Interviewer: The target is thiamine biosynthesis protein ThiS, from Burkholderiales: MRVIVNQIAKEVSDGSTIDDVLLLIDAKPPFAVAINYEFVPKTRHAEEVLREGDEMEVISPVTGG

The starting antibody Fv, numbered sequentially along each chain: VH: QVQLVQSGAEVKKPGSSVKVSCKASGGSIRNLVISWVRQAPGQGLEWMGWILRLLEMENYAQKFQGRVIITADESSNTAYMELNSLKSEDTAVYYCAKENNELSPRLTSLDISGMAIWGQGTMVTVSS VL: DIVLTQTPLSLPVSLGDQASISCRSSQSVVDSNGDSLFHWYLQKPGQSPKLLIYKASNRFSGVPDRFSGSGSGTDFTLKISRVEAEDLGVYFCSQIDYQGSITFGAGTKLELK

The two are predicted to dock like this:
Amino acid sequence: MRVIVNQIAKEVSDGSTIDDVLLLIDAKPPFAVAINYEFVPKTRHAEEVLREGDEMEVISPVTGG
Amino acid sequence: QVQLVQSGAEVKKPGSSVKVSCKASGGSIRNLVISWVRQAPGQGLEWMGWILRLLEMENYAQKFQGRVIITADESSNTAYMELNSLKSEDTAVYYCAKENNELSPRLTSLDISGMAIWGQGTMVTVSS
Amino acid sequence: DIVLTQTPLSLPVSLGDQASISCRSSQSVVDSNGDSLFHWYLQKPGQSPKLLIYKASNRFSGVPDRFSGSGSGTDFTLKISRVEAEDLGVYFCSQIDYQGSITFGAGTKLELK
Repeated sequence: MRVIVNQIAKEVSDGSTIDDVLLLIDAKPPFAVAINYEFVPKTRHAEEVLREGDEMEVISPVTGG
Repeated sequence: QVQLVQSGAEVKKPGSSVKVSCKASGGSIRNLVISWVRQAPGQGLEWMGWILRLLEMENYAQKFQGRVIITADESSNTAYMELNSLKSEDTAVYYCAKENNELSPRLTSLDISGMAIWGQGTMVTVSS
Repeated sequence: DIVLTQTPLSLPVSLGDQASISCRSSQSVVDSNGDSLFHWYLQKPGQSPKLLIYKASNRFSGVPDRFSGSGSGTDFTLKISRVEAEDLGVYFCSQIDYQGSITFGAGTKLELK
């Protein structure tokens, strides 16, 4: 399935969670995650399953680098 | 305007813990990036960490990892810094400060950009 | 881990002098707008630090225009065109890295000769 991560389209397996996508992009702490412009608490990252066309933002302290 | 008022001076024994409070007014602590900075007598500034409750984000200086806990309580509009296993080297003035930041409408970054508002400081003395 | 090296550590002046303080960083940090995430603070005796200059060159609210910041990359300078008595104290540079960790320089004490 296709999801959008930080405005870049990614192909991921069906049933992928937020944690699966964070691993795929090698996300560096500290970060926060929003799906479709809504904040998702860290306690839900392992269980939150993404859907086709979901927009995922990985929020960091500084944009750039 | 946001203001930060800290708890009073403390005298502690080695091996104990201290919890310094930082009460915000003029804004919700939930939405503020609060940094903690300390200054030993006659020494420079040392950053300890920051918290943003809104996004459940925090960051700690590596030196304090495992000894410091930074929290924020929305009901009292107060941030806290707890430092455990105190040593004489921890004798310092402890400041809280509000970071400037620009959280974008798309929630892409915090853009933390300087400590604009400071508390008055809390002296913690660690002695036997 | 960013290292900030301030020079000089002590700067004796007479009132009315121009003063110049340097800070060198071990790492350049630039946001998506091209702004350096580098700042200057002043701590007067017995007071909390105060923000003077943010993002290398922007004066914070209420800071007199005799203060100016410049620089980019890893080399930054704070200048005071005419030192006044209220300018005496310790000046700190500061930078944030891409993981959100903050570093301060060792400080420069601006003091009367």

Designer: The structures and binding effects here are model predictions, and experiments might show something different.

Interviewer: The first candidate has leucine in place of heavy-chain Glu102, serine in place of light-chain Tyr98 and asparagine in place of light-chain Gln99. What happens?

Designer: It is expected to be a much weaker binder than the start. The tyrosine lies against target Val62 and Gly65, whereas little serine only grazes Val62. Heavy-chain Asp111 and Ile112 also lose hydrogen bonds to the target's backbone.

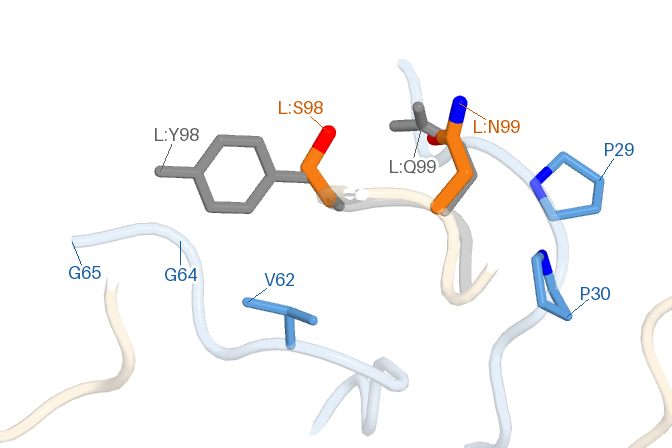
Light-chain Tyr98 to serine and Gln99 to asparagine near target Pro30, Val62 and Gly65, with old side chains gray, new ones orange and target residues blue. These views use one predicted model apiece and draw its polar contacts as dashes; the text goes by what most predictions agree on, which may be fewer bonds.

Interviewer: What about heavy-chain glutamate in place of Leu55, lysine in place of Arg106, isoleucine in place of Leu107 and asparagine in place of Asp111?

Designer: A much weaker binder is expected, with no reliable placement on the target. Heavy-chain Leu55 normally covers target Ala32, Phe39 and Ile59, a greasy patch that probably suits a charge poorly, but all the mutations alter contacting residues.

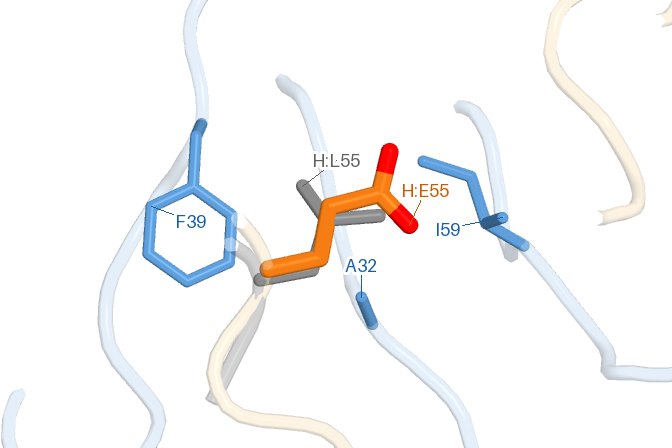
Heavy-chain Leu55 to glutamate, with target Ala32, Phe39 and Ile59.

Interviewer: And lysine in place of heavy-chain Asn31, phenylalanine in place of heavy-chain Leu52 and histidine in place of light-chain Tyr98?

Designer: This is expected to be a stronger binder and becomes the best design so far. Histidine keeps a ring against the target's tail and adds hydrogen bonds to the backbone of Val62 and Gly64. That may help, though the heavy-chain mutations, which make no lasting contact, could also contribute.

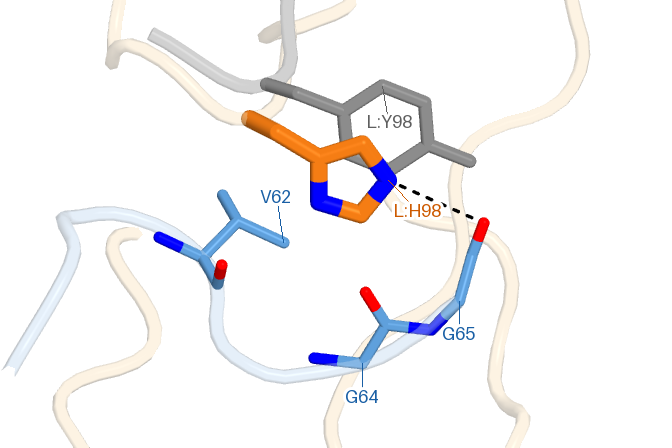
Light-chain Tyr98 to histidine, with target Val62, Gly64 and Gly65.

Interviewer: From there, heavy-chain isoleucine in place of Leu55, lysine in place of Ser109 and glutamate in place of Asp111?

Designer: We expect a weaker binder. Isoleucine and lysine keep their predecessors' contacts, but glutamate loses aspartate's hydrogen bond to the backbone of target Thr63, perhaps because it is too long. Heavy-chain Ile112 loses its backbone bond to target Pro61 too.

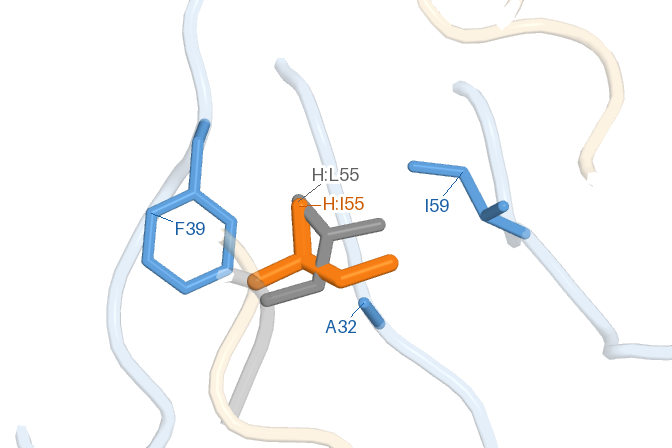
Heavy-chain Leu55 to isoleucine, with target Ala32, Phe39 and Ile59.

Interviewer: Suppose the heavy chain takes phenylalanine in place of Leu55, arginine in place of Asn59 and asparagine in place of Arg106, with tyrosine in place of light-chain His98?

Designer: That candidate is expected to bind much more weakly. Phenylalanine additionally reaches target Ile59, but hydrogen bonds disappear: heavy-chain Arg106 to target Tyr37, and light-chain His98 and heavy-chain Asp111 to the tail. No single loss can be blamed.

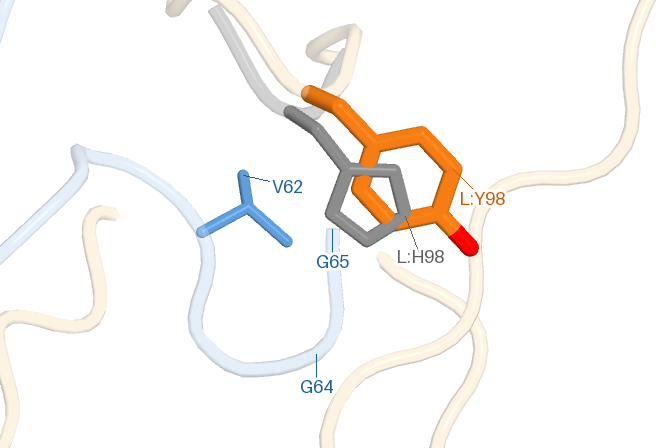
Light-chain His98 to tyrosine, with target Val62, Gly64 and Gly65.

Interviewer: How about valine in place of heavy-chain Leu55, lysine in place of heavy-chain Leu110 and threonine in place of light-chain Asp31?

Designer: The expectation is a much weaker binder, with no trustworthy complex. Valine may be too short to cover target Ala32 and Phe39, and lysine could unsettle the loop where heavy-chain Leu110's backbone bonds to target Thr63.

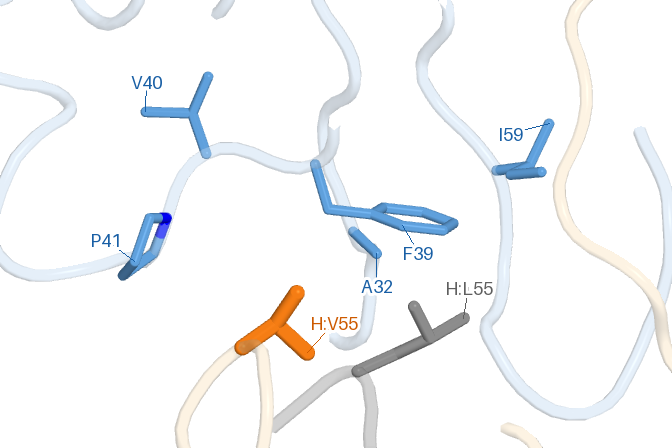
Heavy-chain Leu55 to valine, with target Ala32, Phe39 and Ile59.

Interviewer: Take heavy-chain glutamate in place of Met57 and lysine in place of Arg106, plus light-chain isoleucine in place of Leu37 and histidine in place of Gln99.

Designer: It is expected to be a far weaker binder, and its position is uncertain. The flexible methionine spreads across target Pro30, Phe31, Ala32, Ser60 and Pro61. Burying a charge on that mostly nonpolar surface is plausibly costly, though the other mutations may matter.

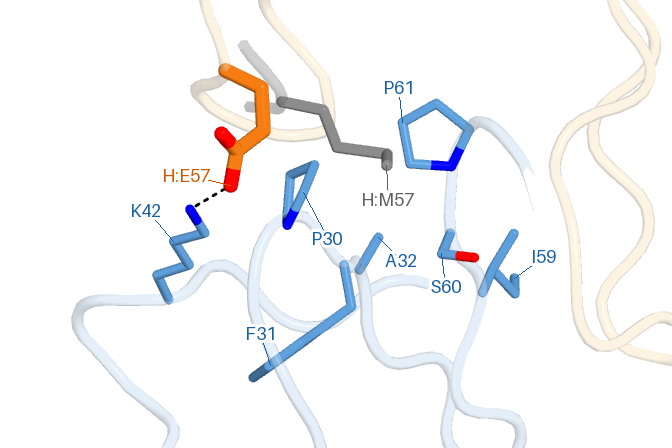
Heavy-chain Met57 to glutamate, with target Pro30, Phe31, Ala32, Ser60 and Pro61.

Interviewer: What of glycine in place of heavy-chain Leu110, with light-chain phenylalanine in place of Val30, glycine in place of Leu37 and glutamine in place of Asp97?

Designer: Expect a much weaker binder, lacking any convincing fit. Glycine removes the side chain that light-chain Leu37 rests on target Val62, and may loosen the heavy-chain loop that bonds to target Thr63.

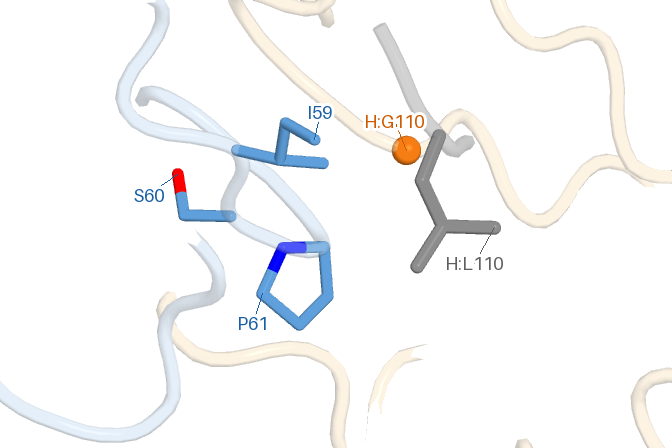
Heavy-chain Leu110 to glycine, with target Ile59, Ser60 and Pro61.

Interviewer: Now heavy-chain phenylalanine in place of Leu32 and alanine in place of Gly114, with light-chain tyrosine in place of both Phe60 and Gln99?

Designer: A stronger binder is expected, making this the best design so far. Glutamine only brushes target Pro29, Pro30 and Pro61, while light-chain Tyr99 leans on target Lys28, whose long carbon chain can suit a ring. Heavy-chain Asp111 and light-chain Val30 gain hydrogen bonds to target Gly64 and Gly65, respectively. The other mutated residues make no persistent contact, but could act indirectly.

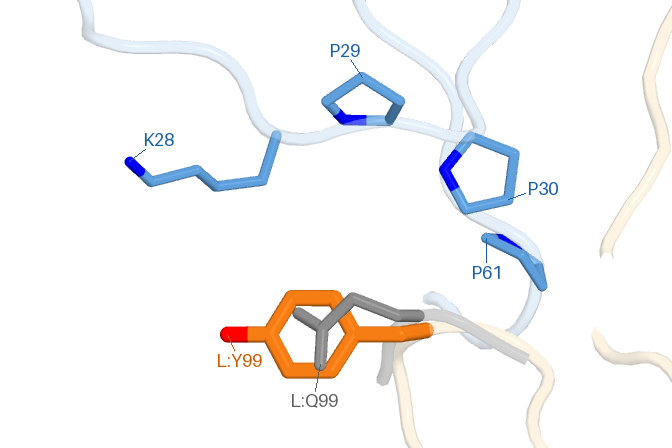
Light-chain Gln99 to tyrosine, with target Lys28, Pro29, Pro30 and Pro61.

Interviewer: Then heavy-chain isoleucine in place of Thr108 and lysine in place of Ser109, with light-chain leucine in place of Ile96 and serine in place of His98?

Designer: This one is expected to be a much weaker binder. The new heavy-chain residues still meet target Glu57 and Thr63, but leucine loses target Val62, and serine gives up histidine's packing and hydrogen bonds along the tail. Serine again looks too small here.

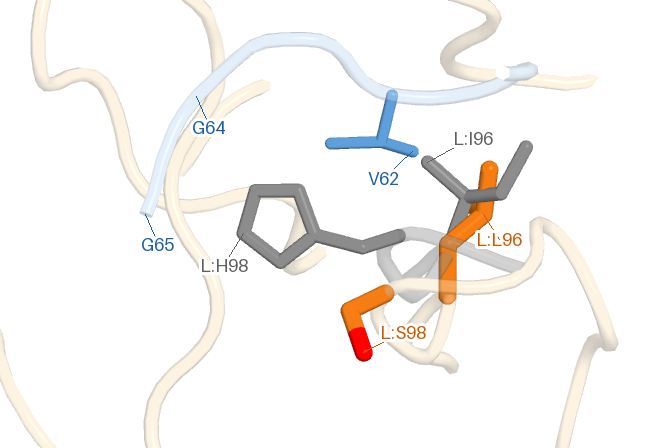
Light-chain His98 to serine and Ile96 to leucine, with target Val62, Gly64 and Gly65.

Interviewer: And heavy-chain leucine in place of Arg53 and tyrosine in place of Asn101, with tyrosine in place of light-chain His98?

Designer: It is expected to be a stronger binder, and takes over as the best design so far. Light-chain Tyr98 rests on target Val62 without histidine's hydrogen bonds, while light-chain Asp31 and Ser32 now bond to target Gly65 and Gly64. Neither heavy-chain residue steadily touches the target, so the contacts don't fully explain the gain. The same reversal appeared in a much poorer candidate, so its companions probably matter.

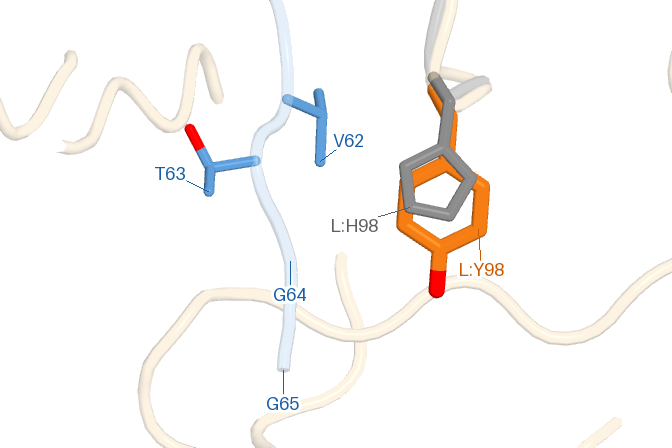
Light-chain His98 to tyrosine, with target Val62, Thr63, Gly64 and Gly65.

Interviewer: What follows from heavy-chain glutamate in place of Leu55 and aspartate in place of Glu58, with tryptophan in place of light-chain Gly100?

Designer: A far weaker binder is expected, with no dependable docking. Glutamate again replaces a nonpolar contact with target Phe39, and tryptophan may not fit where glycine skims target Pro61.

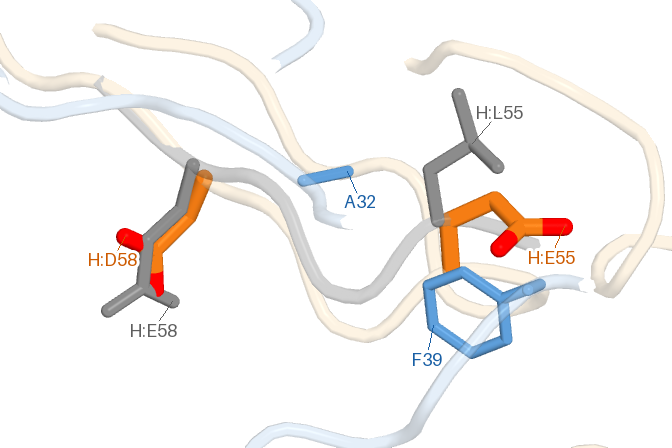
Heavy-chain Leu55 to glutamate and Glu58 to aspartate, overlaid on the earlier pose with target Ala32 and Phe39.

Interviewer: Consider heavy-chain isoleucine in place of Arg106, alanine in place of Ser109 and glutamate in place of Asp111, with arginine in place of light-chain Gly100.

Designer: We expect a much weaker binder, and the complex is unresolved. Heavy-chain Asp111 bonds to the backbone of target Thr63 and Gly64, a geometry that glutamate may miss. Arginine could also crowd target Pro61.

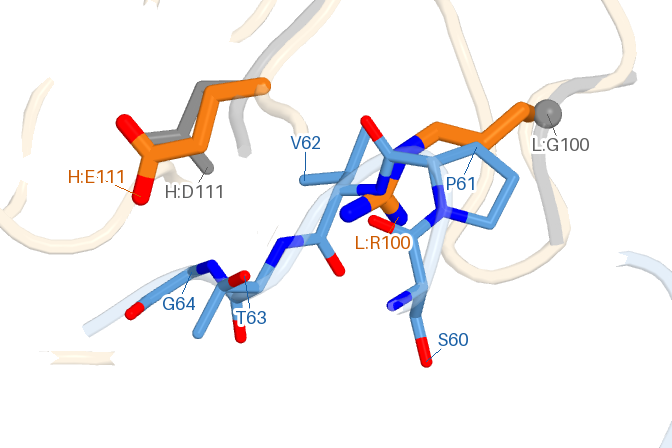
Light-chain Gly100 to arginine and heavy-chain Asp111 to glutamate, overlaid on the earlier pose with target Pro61, Thr63 and Gly64.

Interviewer: How does tryptophan in place of heavy-chain Arg106 fare, with light-chain leucine in place of Ser32 and methionine in place of Ile96?

Designer: The candidate is expected to be a weaker binder. Tryptophan and methionine keep contact with target Tyr37 and Val62. Leucine lies along the tail and its backbone bonds to target Thr63, but serine's bond to target Gly64 goes, as do heavy-chain Asp111's to Gly64 and light-chain Asp31's to Gly65. The new packing apparently doesn't compensate.

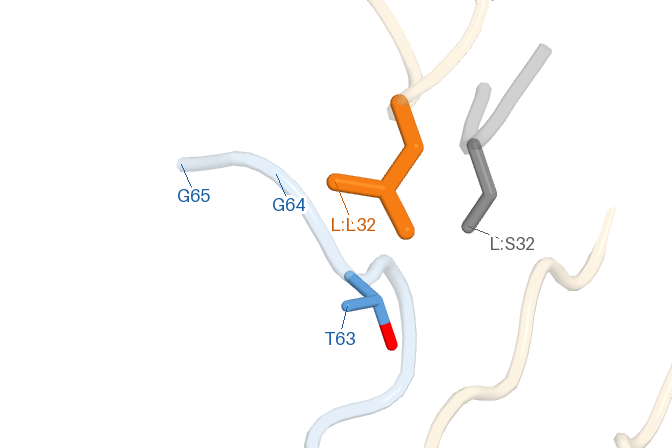
Light-chain Ser32 to leucine, with target Thr63, Gly64 and Gly65.

Interviewer: And methionine in place of heavy-chain Leu55, with light-chain isoleucine in place of Val30 and phenylalanine in place of Ile96?

Designer: A weaker binder is expected. Methionine trades target Phe39 for Ala32 and Ile59, phenylalanine adds target Pro61 to Val62, and isoleucine, like valine, only skims the tail. Losing Phe39 may matter, but the contacts give no clear explanation.

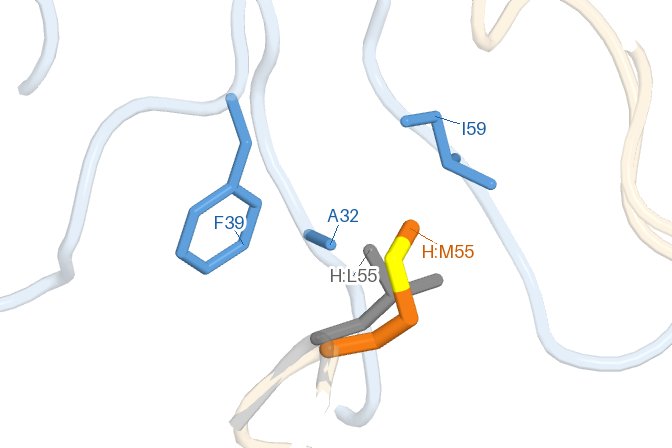
Heavy-chain Leu55 to methionine, with target Ala32, Phe39 and Ile59.

Interviewer: Which design is best overall?

Designer: The candidate that introduces heavy-chain Leu53 and Tyr101, which is expected to be a much stronger binder than the start. It also carries heavy-chain Lys31, Phe32, Phe52 and Ala114 and light-chain Tyr60 and Tyr99, with light-chain Tyr98 restored.

Its sequence: VH: QVQLVQSGAEVKKPGSSVKVSCKASGGSIRKFVISWVRQAPGQGLEWMGWIFLLLEMENYAQKFQGRVIITADESSNTAYMELNSLKSEDTAVYYCAKENYELSPRLTSLDISAMAIWGQGTMVTVSS VL: DIVLTQTPLSLPVSLGDQASISCRSSQSVVDSNGDSLFHWYLQKPGQSPKLLIYKASNRYSGVPDRFSGSGSGTDFTLKISRVEAEDLGVYFCSQIDYYGSITFGAGTKLELK

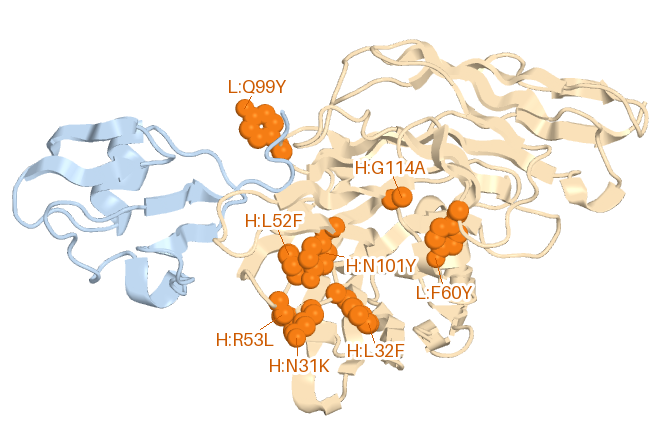
The final complex, target pale blue and binder pale orange, with side chains that differ from the start as orange spheres.

Interviewer: So what does this target want?

Designer: The predictions favor nonpolar cover for its Pro30, Ala32, Phe39 and Pro61, from heavy-chain Trp50, Leu55, Met57, Leu107, Leu110 and Ile112. Every candidate replacing heavy-chain Leu55 or Arg106, which meets target Tyr37, fares worse.

The target's tail, Thr63 to Gly65, offers backbone hydrogen bonds, taken up by the backbones of heavy-chain Leu110 and light-chain Asp31 and by the short polar side chains of heavy-chain Asp111 and light-chain Ser32. Target Val62 suits light-chain Leu37, Ile96 and a ring at 98, while target Lys28 suits light-chain Tyr99.

The predictions argue against charges at heavy-chain 55 and 57, glutamate at heavy-chain 111, serine at light-chain 98 and bulk at light-chain 100. Since mutations always come in groups, each of these preferences is an inference.